The starting design is a 66-residue minibinder against the acyl-CoA thioesterase YbgC from Bacteroidota. It sits with its first and second strands hydrogen-bonded to the target's backbone.

Target sequence: MKAEDILQYTFNHGHPIQVRYNDIDLAGHVNNAVYHEFFDLGRTFYFKEVLGEKPFTYEQNIVIVQSNTTYVKEVFLEDELQIVSKIIRFGNKSFDMCQALLRNSKDGAELTTYNYTTFVCMNYKQHQPQQIPAEWITKITEFEK

Starting design: MAIYLIRVFDAEGRPKYFPLSDKFRASPDLRALLRPEGFEGLSLEEAKEALEKNGYRVDPDYLRVR

Structure prediction before any mutation:
Amino acid sequence: MKAEDILQYTFNHGHPIQVRYNDIDLAGHVNNAVYHEFFDLGRTFYFKEVLGEKPFTYEQNIVIVQSNTTYVKEVFLEDELQIVSKIIRFGNKSFDMCQALLRNSKDGAELTTYNYTTFVCMNYKQHQPQQIPAEWITKITEFEK
Amino acid sequence: MAIYLIRVFDAEGRPKYFPLSDKFRASPDLRALLRPEGFEGLSLEEAKEALEKNGYRVDPDYLRVR
């Protein structure tokens, strides 16, 4: 996946990210390990807004089966950041999210880091994957219009 | 290549983020807004103007302040 693949997506969801002093290494850069926390926060707020409060249950849940992060530019303490998130693909039991970490600039928000994550719908009571709930597809499709 | 996302708000106040590259390549959705005028060589300023002409409010809060 290349950074230019982001050009194909219009995002309808964003969430601010505050860089904390503890996120910074001695060189003044955000530690790469901390980026996963940023992406996770973006996913949490996306699902709450789109699927509602407490959207996951023991019988109707998700699990991450793959997550790929690409670092394009370094991020620093003074940067004003946001995460944008979009569901970009539905399978039968899986779906994919694209996320981008953006740094505010004079004329827009600059891409610094991006992520692709694959989720599988999971029924923990039956210990097996299951079909994406139709109501999730409806809510996400309406939100992503 | 540097990629920017321009945050705008529609008439209902909902955010949208339109990607644009520093090589002036616009996303398909942004190109659709620009279709009558052509779109090769589009600057960030031109993209913002096109979005405003199409009823979006471009978000000033994401500009870096020094």

On the first strand, binder Ile3 and Leu5 pair with target Leu111 and Ala109. On the second, binder Tyr17 pairs with target Phe11 and rests in a largely hydrophobic patch. All structures and binding effects here, however plausible, are computed predictions and have not been measured. Each trial makes its changes to the incumbent, the best binder so far.

Trial 1. Assume tyrosine 62, which hydrogen-bonds to target Gln82 and leans on Asn104, is changed to valine. Is binding predicted to drop?

Result: No, it is predicted to stay about level, and the incumbent stands. Valine keeps the target Asn104 contact but loses the hydrogen bond, which apparently adds little here.

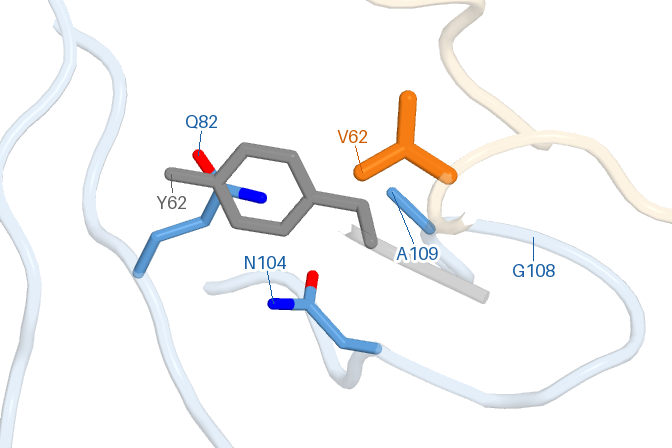
Tyrosine 62 to valine near target Gln82 and Asn104, with the old side chain gray, the new one orange and target residues blue. In every panel, a dashed line is a polar contact in that particular model; the text follows the consensus of the predictions, so the two can differ.

Trial 2. Loop residue Ala2 only grazes target Lys73 and Glu110. Is alanine 2 to valine bad news for binding?

Result: No, the predicted news is neutral, and the change is not kept. Valine reaches target Glu110, while binder Tyr17 loses target Leu102. A small hydrophobic group probably gains little beside charged residues.

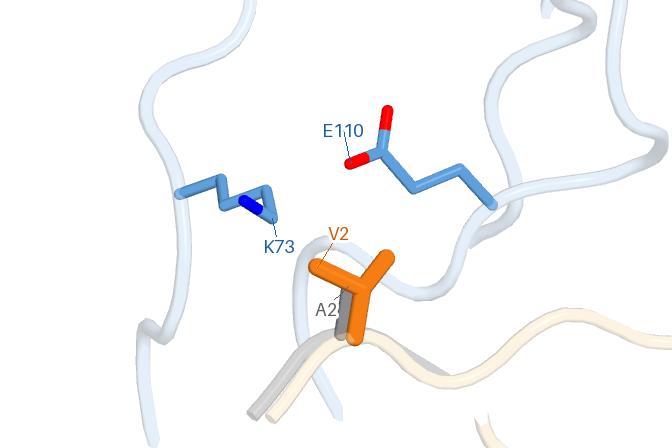
Alanine 2 to valine near target Lys73 and Glu110.

Trial 3. Binder Ile3 contacts target Ala3, Leu7 and Leu111, binder Pro19 contacts target Ile6, Leu7 and Tyr9, and binder Arg25 forms a salt bridge with target Glu4. Which way does affinity shift with isoleucine 3 to phenylalanine, proline 19 to serine and arginine 25 to phenylalanine?

Result: Downward; predicted affinity drops, and the incumbent stays. The variant cannot be placed reliably. Disturbed packing around target Leu7 is a possible cause.

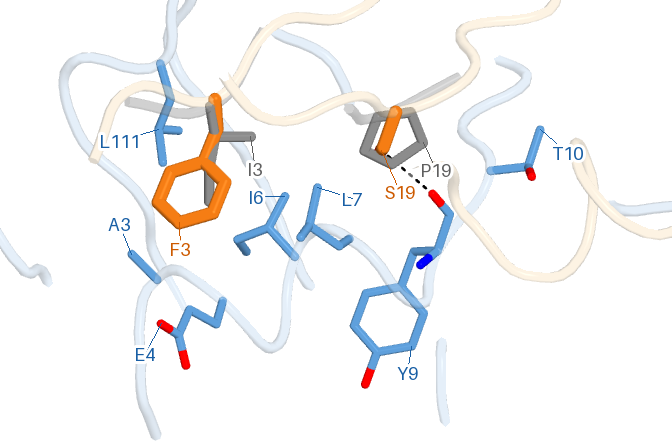
Isoleucine 3 to phenylalanine and proline 19 to serine near target Leu7, Tyr9 and Leu111.

Trial 4. Assume isoleucine 3 to leucine, phenylalanine 18 to valine, aspartate 29 to asparagine and tyrosine 62 to tryptophan are introduced. The isoleucine pairs with target Leu111, the phenylalanine and aspartate meet target Thr10, and the tyrosine bonds to target Gln82. Is binding predicted to drop?

Result: Yes, it is predicted to drop, so the incumbent holds. No dependable binding geometry emerges to show which change is responsible.

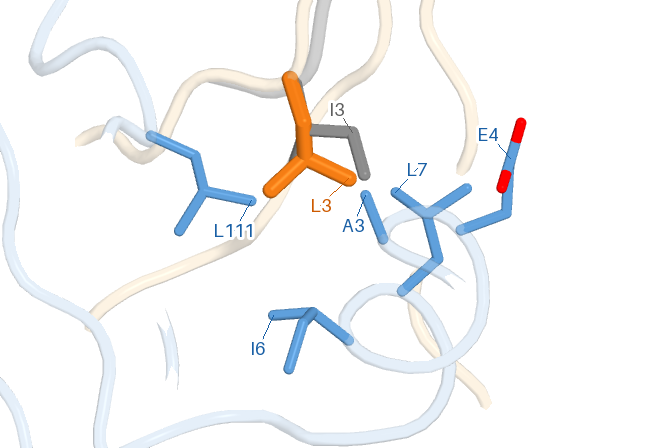
Isoleucine 3 to leucine near target Ala3, Leu7 and Leu111.

Trial 5. Binder Ser27, in a loop, just brushes target Leu7 and Thr10. Is serine 27 to asparagine bad news for binding?

Result: No, good news: predicted binding rises, and this becomes the incumbent. Asparagine hydrogen-bonds to target Thr10 and to the backbone of Leu7 and Tyr9. Its longer side chain seems to bridge a gap that serine cannot.

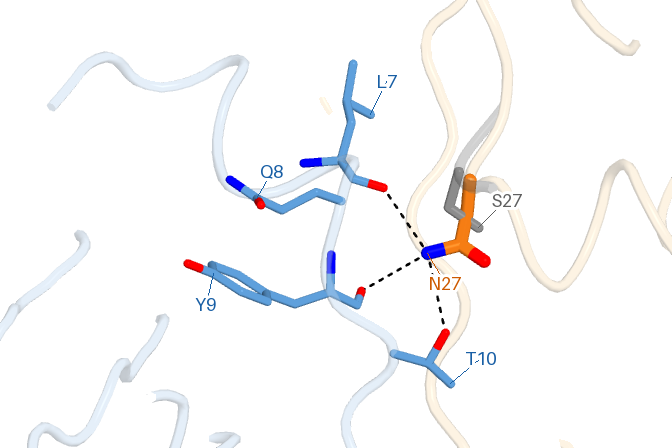
Serine 27 to asparagine near target Leu7, Tyr9 and Thr10.

Trial 6. Binder Tyr17 lies against target Phe11, Gly14, Val84 and Leu102 and hydrogen-bonds to Gln82. Binder Phe24 and Pro36 make no lasting target contact. Which way do tyrosine 17 to phenylalanine, phenylalanine 24 to asparagine and proline 36 to alanine move affinity?

Result: Upward; predicted affinity rises greatly, and all three changes are carried forward. Phe17 keeps the packing and backbone pairing without the bond to target Gln82. Binder Lys16 and Arg25 gain contacts with target Thr10 and Leu7, respectively. The patch may prefer a ring with no hydroxyl to bury, though the other changes could help through the binder's fold.

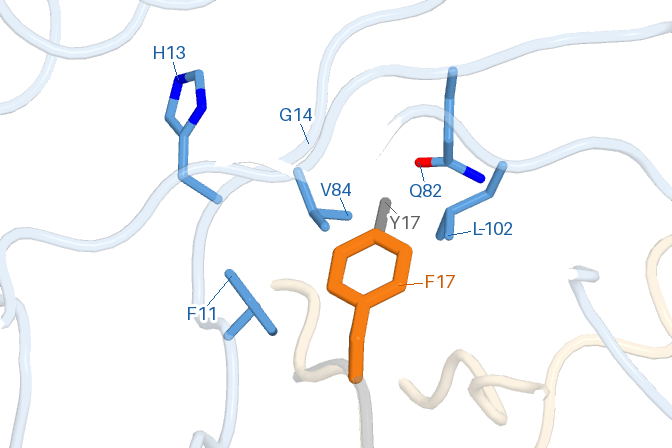
Tyrosine 17 to phenylalanine near target Phe11, Gln82, Val84 and Leu102.

Trial 7. Assume lysine 16 to glutamate, phenylalanine 18 to lysine, tyrosine 62 to aspartate and leucine 63 to methionine are introduced. Lys16 bonds to target Asn12, Phe18 touches target Thr10, Tyr62 bonds to target Gln82 and Gly108, and Leu63 has no stable partner. Is binding predicted to drop?

Result: Yes, a steep drop is predicted, and the incumbent remains. The model finds no trustworthy placement. New charges at contacting positions may be costly to shield from water.

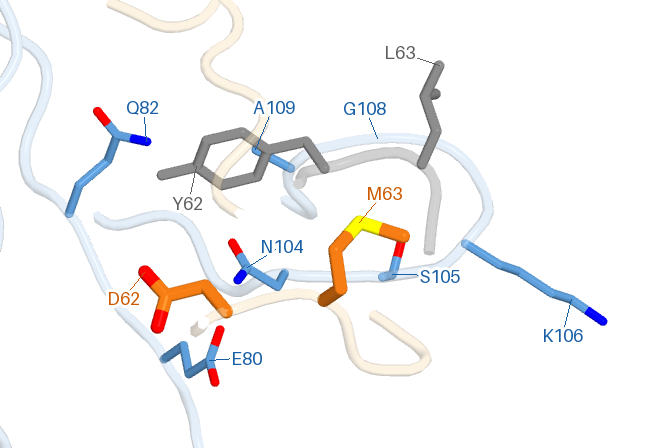
Tyrosine 62 to aspartate and leucine 63 to methionine, overlaid on the incumbent's pose, near target Gln82, Asn104 and Lys106.

Trial 8. Binder Leu5 contacts target Phe11 and Leu102. Around target Leu7, binder Pro19 packs closely, Leu20 hardly touches and Asn27 bonds to the backbone. Are leucine 5 to phenylalanine, proline 19 to alanine, leucine 20 to tyrosine and asparagine 27 to aspartate bad news?

Result: Yes, predicted binding suffers, and the incumbent stays. Phe5 adds target Ile6 and Tyr20 bonds to the backbone of target Asp107, but Ala19 loses target Ile6 and Tyr9. Asp27 still bonds to target Leu7 and Thr10, while binder Arg25 loses its salt bridge. Thinner packing at 19 or the charge at 27 may outweigh the gains.

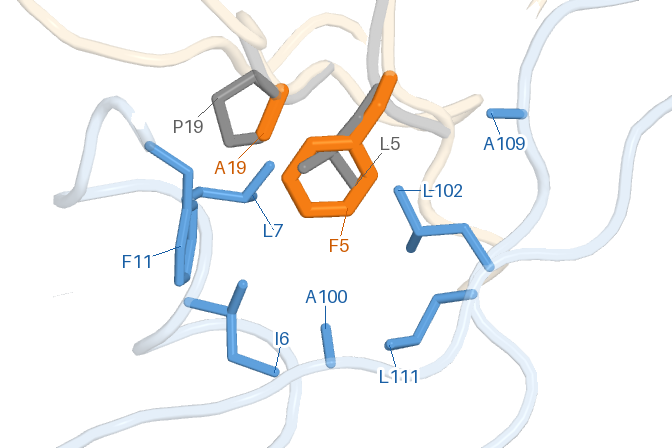
Leucine 5 to phenylalanine and proline 19 to alanine near target Ile6, Leu7 and Phe11.

Trial 9. Binder Leu5 rests on target Phe11 and Leu102, binder Asp29 bonds to target Thr10, and binder Arg66 stays clear. Where does affinity go with leucine 5 to lysine, aspartate 29 to threonine and arginine 66 to alanine?

Result: Sharply downward in the prediction, so nothing is kept. No reliable complex emerges. Putting lysine's charge against hydrophobic residues is a likely cause, though it is not tested alone.

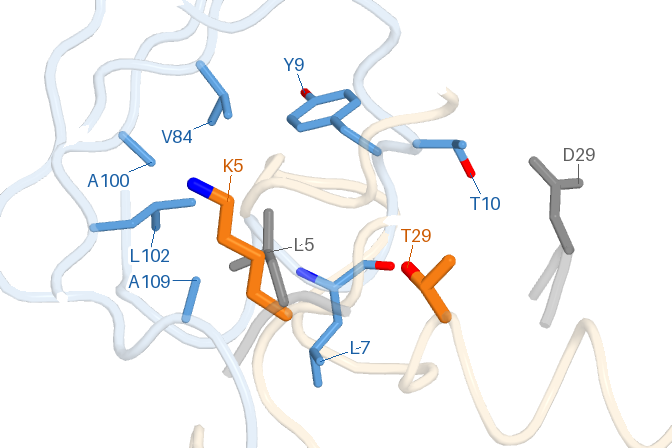
Leucine 5 to lysine and aspartate 29 to threonine, overlaid on the incumbent's pose, near target Thr10 and Leu102.

Trial 10. Assume asparagine 27, which hydrogen-bonds to target Leu7 and Thr10, is changed to valine. Is binding predicted to drop?

Result: Yes, it is predicted to fall heavily, and Asn27 stays. The binder's placement becomes uncertain. Valine's side chain cannot form hydrogen bonds, which supports the idea that asparagine's polar amide is what matters here.

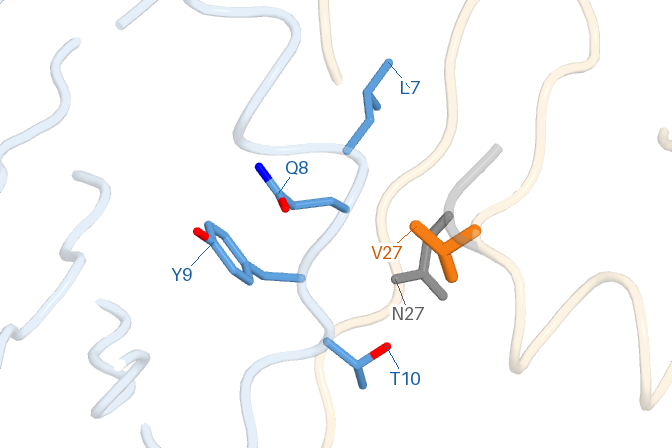
Asparagine 27 to valine near target Leu7, Tyr9 and Thr10.

Trial 11. Binder Ala2 and Leu20 graze target Lys73 and Leu7, respectively. Binder Leu5 contacts target Phe11 and Leu102, and binder Glu12 has no regular partner. Are alanine 2 to arginine, leucine 5 to phenylalanine, glutamate 12 to aspartate and leucine 20 to tyrosine bad news?

Result: No, good news: predicted binding improves, and all four enter the incumbent. Arg2 forms a salt bridge with target Glu110, despite the like charge of nearby Lys73. Phe5 keeps leucine's contacts, while Asp12 and Tyr20 add none. Binder Arg14 gains a bond to the backbone of target Phe143, and binder Pro19 loses target Ile6. The salt bridge and fuller packing at 5 may both help, but neither is isolated.

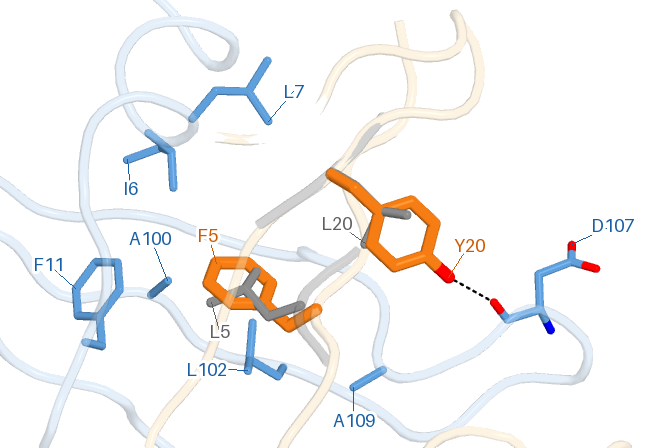
Leucine 5 to phenylalanine and leucine 20 to tyrosine near target Leu7, Phe11 and Leu102.

Trial 12. Binder Pro15, on the second strand, scarcely meets target Phe11 and Asn12. In which direction does proline 15 to lysine shift affinity?

Result: Downward; affinity is expected to drop, and proline stays. Lysine adds only a faint touch on target Gly14, so contacts do not explain the loss. Proline's rigidity may help shape the strand.

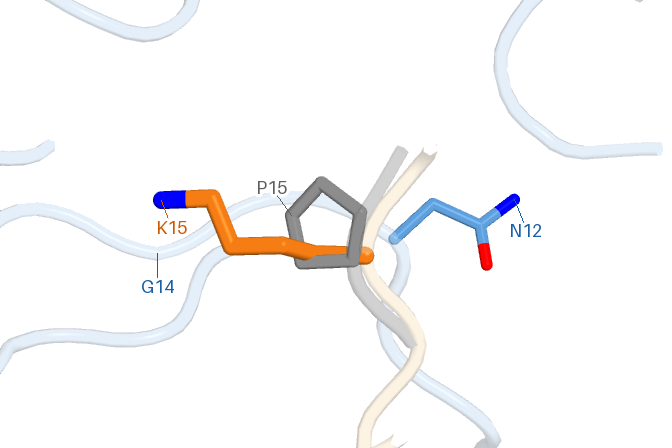
Proline 15 to lysine near target Asn12 and Gly14.

Trial 13. Assume arginine 14 to lysine, phenylalanine 18 to tryptophan, tyrosine 62 to leucine and arginine 64 to lysine are introduced. In that order, the old residues bond to target Phe143, rest on Thr10, bond to Gln82, and skim Ser105 and Lys106. Is binding predicted to drop?

Result: Yes, it is predicted to drop, leaving the incumbent in place. Trp18 retains target Thr10, but Lys14 lets go of target Phe143, and binder Leu62 and Lys64 make only glancing contact. The shorter reach at 14 and 62 may be the cost.

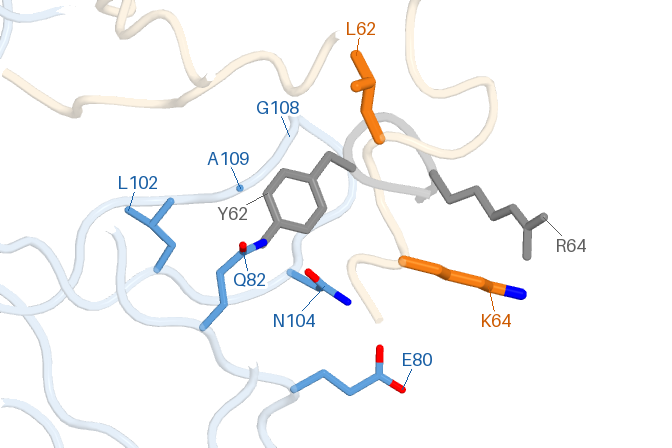
Tyrosine 62 to leucine and arginine 64 to lysine near target Gln82, Asn104 and Ala109.

Trial 14. Are proline 15 to threonine, proline 28 to aspartate, aspartate 29 to glutamine and valine 65 to isoleucine bad news? Pro15 brushes target Phe11 and Asn12, Pro28 lies against target Gln8, Asp29 bonds to target Thr10, and Val65 has no lasting contact.

Result: Yes, predicted binding suffers badly, and the incumbent holds. Asp28 loses target Gln8, Gln29 keeps its bond, and contacts at 15 and 65 are unchanged. Removing both prolines may also loosen the second strand and first helix.

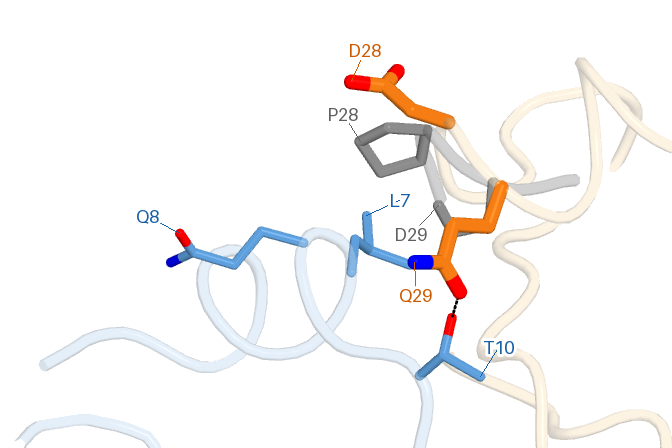
Aspartate 29 to glutamine and proline 28 to aspartate near target Gln8 and Thr10.

Trial 15. Binder Phe17 fills the hydrophobic patch, Pro19 covers target Leu7 and Tyr9, and binder Tyr62 bonds to target Gln82. Which way do phenylalanine 17 to asparagine, proline 19 to serine and tyrosine 62 to phenylalanine push affinity?

Result: Far downward in the model; the incumbent is unchanged. Asn17 keeps the backbone pairing but loses target Gly14, Gln82 and Leu102. Binder Ser19 loses target Tyr9, and binder Phe62 lacks the hydrogen bond. Small polar side chains at 17 and 19 probably cover this oily surface poorly.

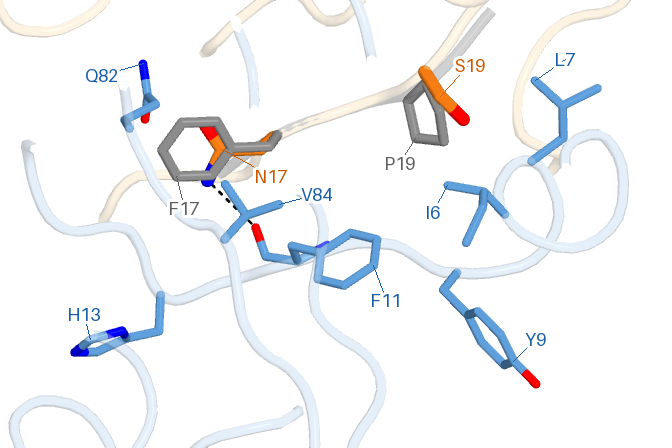
Phenylalanine 17 to asparagine and proline 19 to serine near target Tyr9, Phe11 and Val84.

Trial 16. Assume methionine 1 to serine, proline 15 to alanine, phenylalanine 17 to leucine and proline 19 to serine are introduced. In order, the old residues touch target Glu4, graze Asn12, fill the Phe11 patch, and cover Leu7 and Tyr9. Is binding predicted to drop?

Result: Yes, a large drop is predicted, and none is kept. Ser1 bonds to target Glu4, but binder Leu17 retains only target Phe11 and Val84, and binder Ser19 again loses target Tyr9. Being hydrophobic may not be enough at 17.

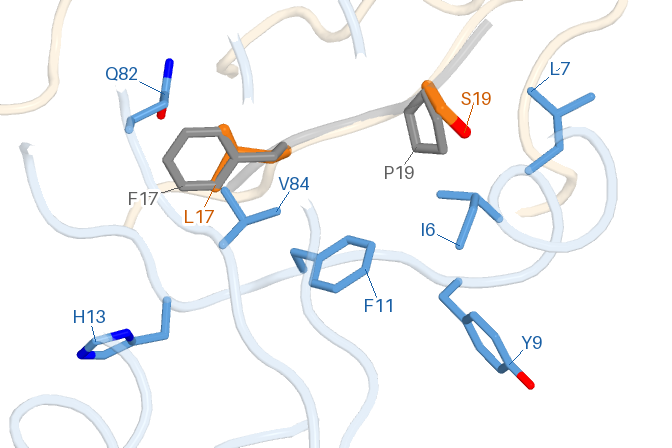
Phenylalanine 17 to leucine and proline 19 to serine near target Leu7, Phe11 and Val84.

Trial 17. Are tyrosine 4 to methionine, arginine 7 to asparagine and phenylalanine 17 to leucine bad news? The tyrosine lies on target Gly108 and Glu110, the arginine bonds to target Gln82, and the phenylalanine spans the hydrophobic patch.

Result: Yes, predicted binding suffers severely, and the incumbent stays. Met4 preserves its contacts, Asn7 loses its bond, and Leu17 again misses target Gly14, Gln82 and Leu102. With binder Pro19 intact this time, the missing ring is a stronger suspect, though the other changes may contribute.

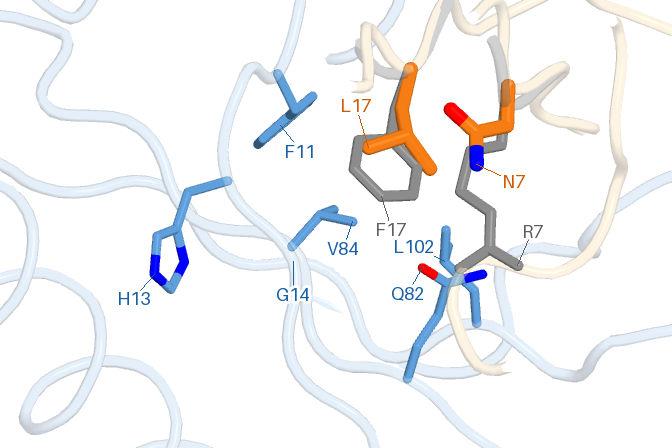
Phenylalanine 17 to leucine and arginine 7 to asparagine near target Gly14, Gln82 and Leu102.

Trial 18. Binder Arg2 pairs with target Glu110, binder Phe5 and Phe17 share target Phe11 and Leu102, and binder Val65 stands apart. How does affinity shift with arginine 2 to asparagine, phenylalanine 5 to methionine, phenylalanine 17 to glutamine and valine 65 to methionine?

Result: Downward; predicted affinity falls greatly, and the incumbent remains. Asn2 trades the salt bridge for a bond to target Lys73. Binder Met5 keeps its contacts and Met65 reaches target Gly108. Binder Gln17 bonds to target Gln82 but packs only against Val84. The new polar bonds apparently cannot repay what is lost.

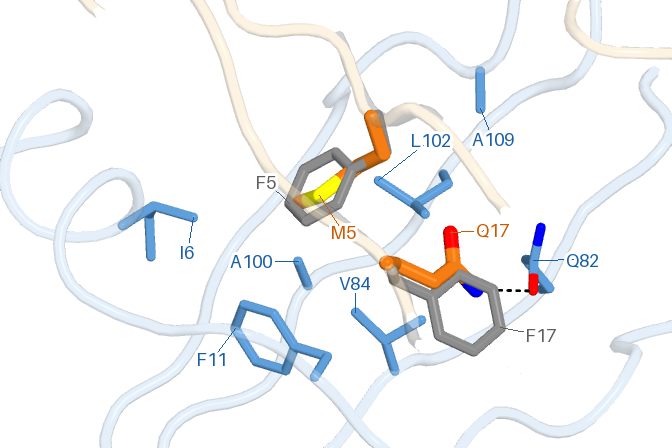
Phenylalanine 17 to glutamine and phenylalanine 5 to methionine near target Phe11, Gln82 and Val84.

Trial 19. Assume tyrosine 4 to isoleucine, proline 15 to leucine and tyrosine 20 to phenylalanine are introduced. Tyr4 contacts target Gly108 and Glu110, while binder Pro15 and Tyr20 skim target Asn12 and Leu7, respectively. Is binding predicted to drop?

Result: Yes, it is predicted to drop, and the incumbent stands. Ile4 and binder Arg2 both gain target Asp107, but binder Arg14 loses its bond to target Phe143. The mixed contacts give no clear explanation, although replacing Pro15 is also unfavorable on its own.

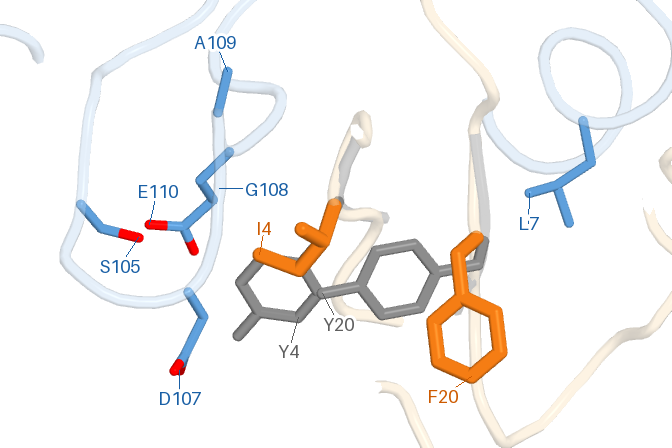
Tyrosine 4 to isoleucine and tyrosine 20 to phenylalanine near target Leu7, Asp107 and Glu110.

The best design overall comes from trial 11 and is predicted to bind far better than the start. It carries Asn27 from trial 5, Phe17, Asn24 and Ala36 from trial 6, and Arg2, Phe5, Asp12 and Tyr20 from trial 11.

Final design: MRIYFIRVFDADGRPKFFPYSDKNRANPDLRALLRAEGFEGLSLEEAKEALEKNGYRVDPDYLRVR

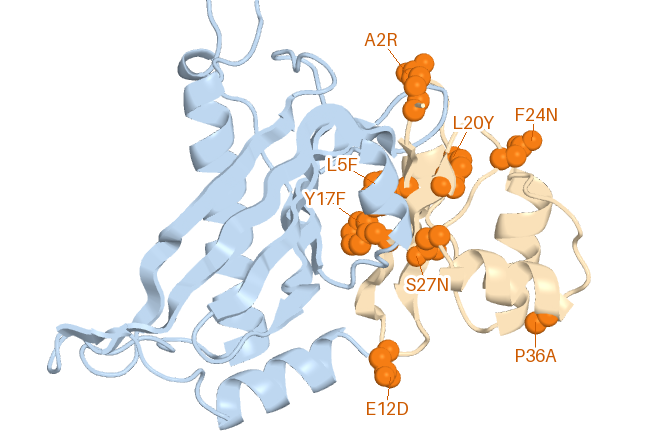
The final complex, with the target pale blue, the binder pale orange and side chains that differ from the start as orange spheres.

The predictions favor a binder that pairs its backbone with target Leu111, Ala109 and Phe11 through positions 3, 5 and 17, and covers the neighboring hydrophobic surface. That means isoleucine at 3, phenylalanine or leucine at 5, phenylalanine at 17 and proline at 19, although this evidence comes from grouped changes. Single changes support asparagine at 27, hydrogen-bonding to target Leu7 and Thr10, and proline at 15, despite its slight contact. At the rim, the favored design sets binder Arg2 against target Glu110, binder Arg7 and Tyr62 against target Gln82, binder Arg14 against target Phe143, and binder Pro28 and Asp29 against target Gln8 and Thr10.

The predictions argue against smaller or more polar side chains at 17, a charge at 5, a side chain unable to hydrogen-bond at 27, and replacement of the prolines at 15, 19 and 28.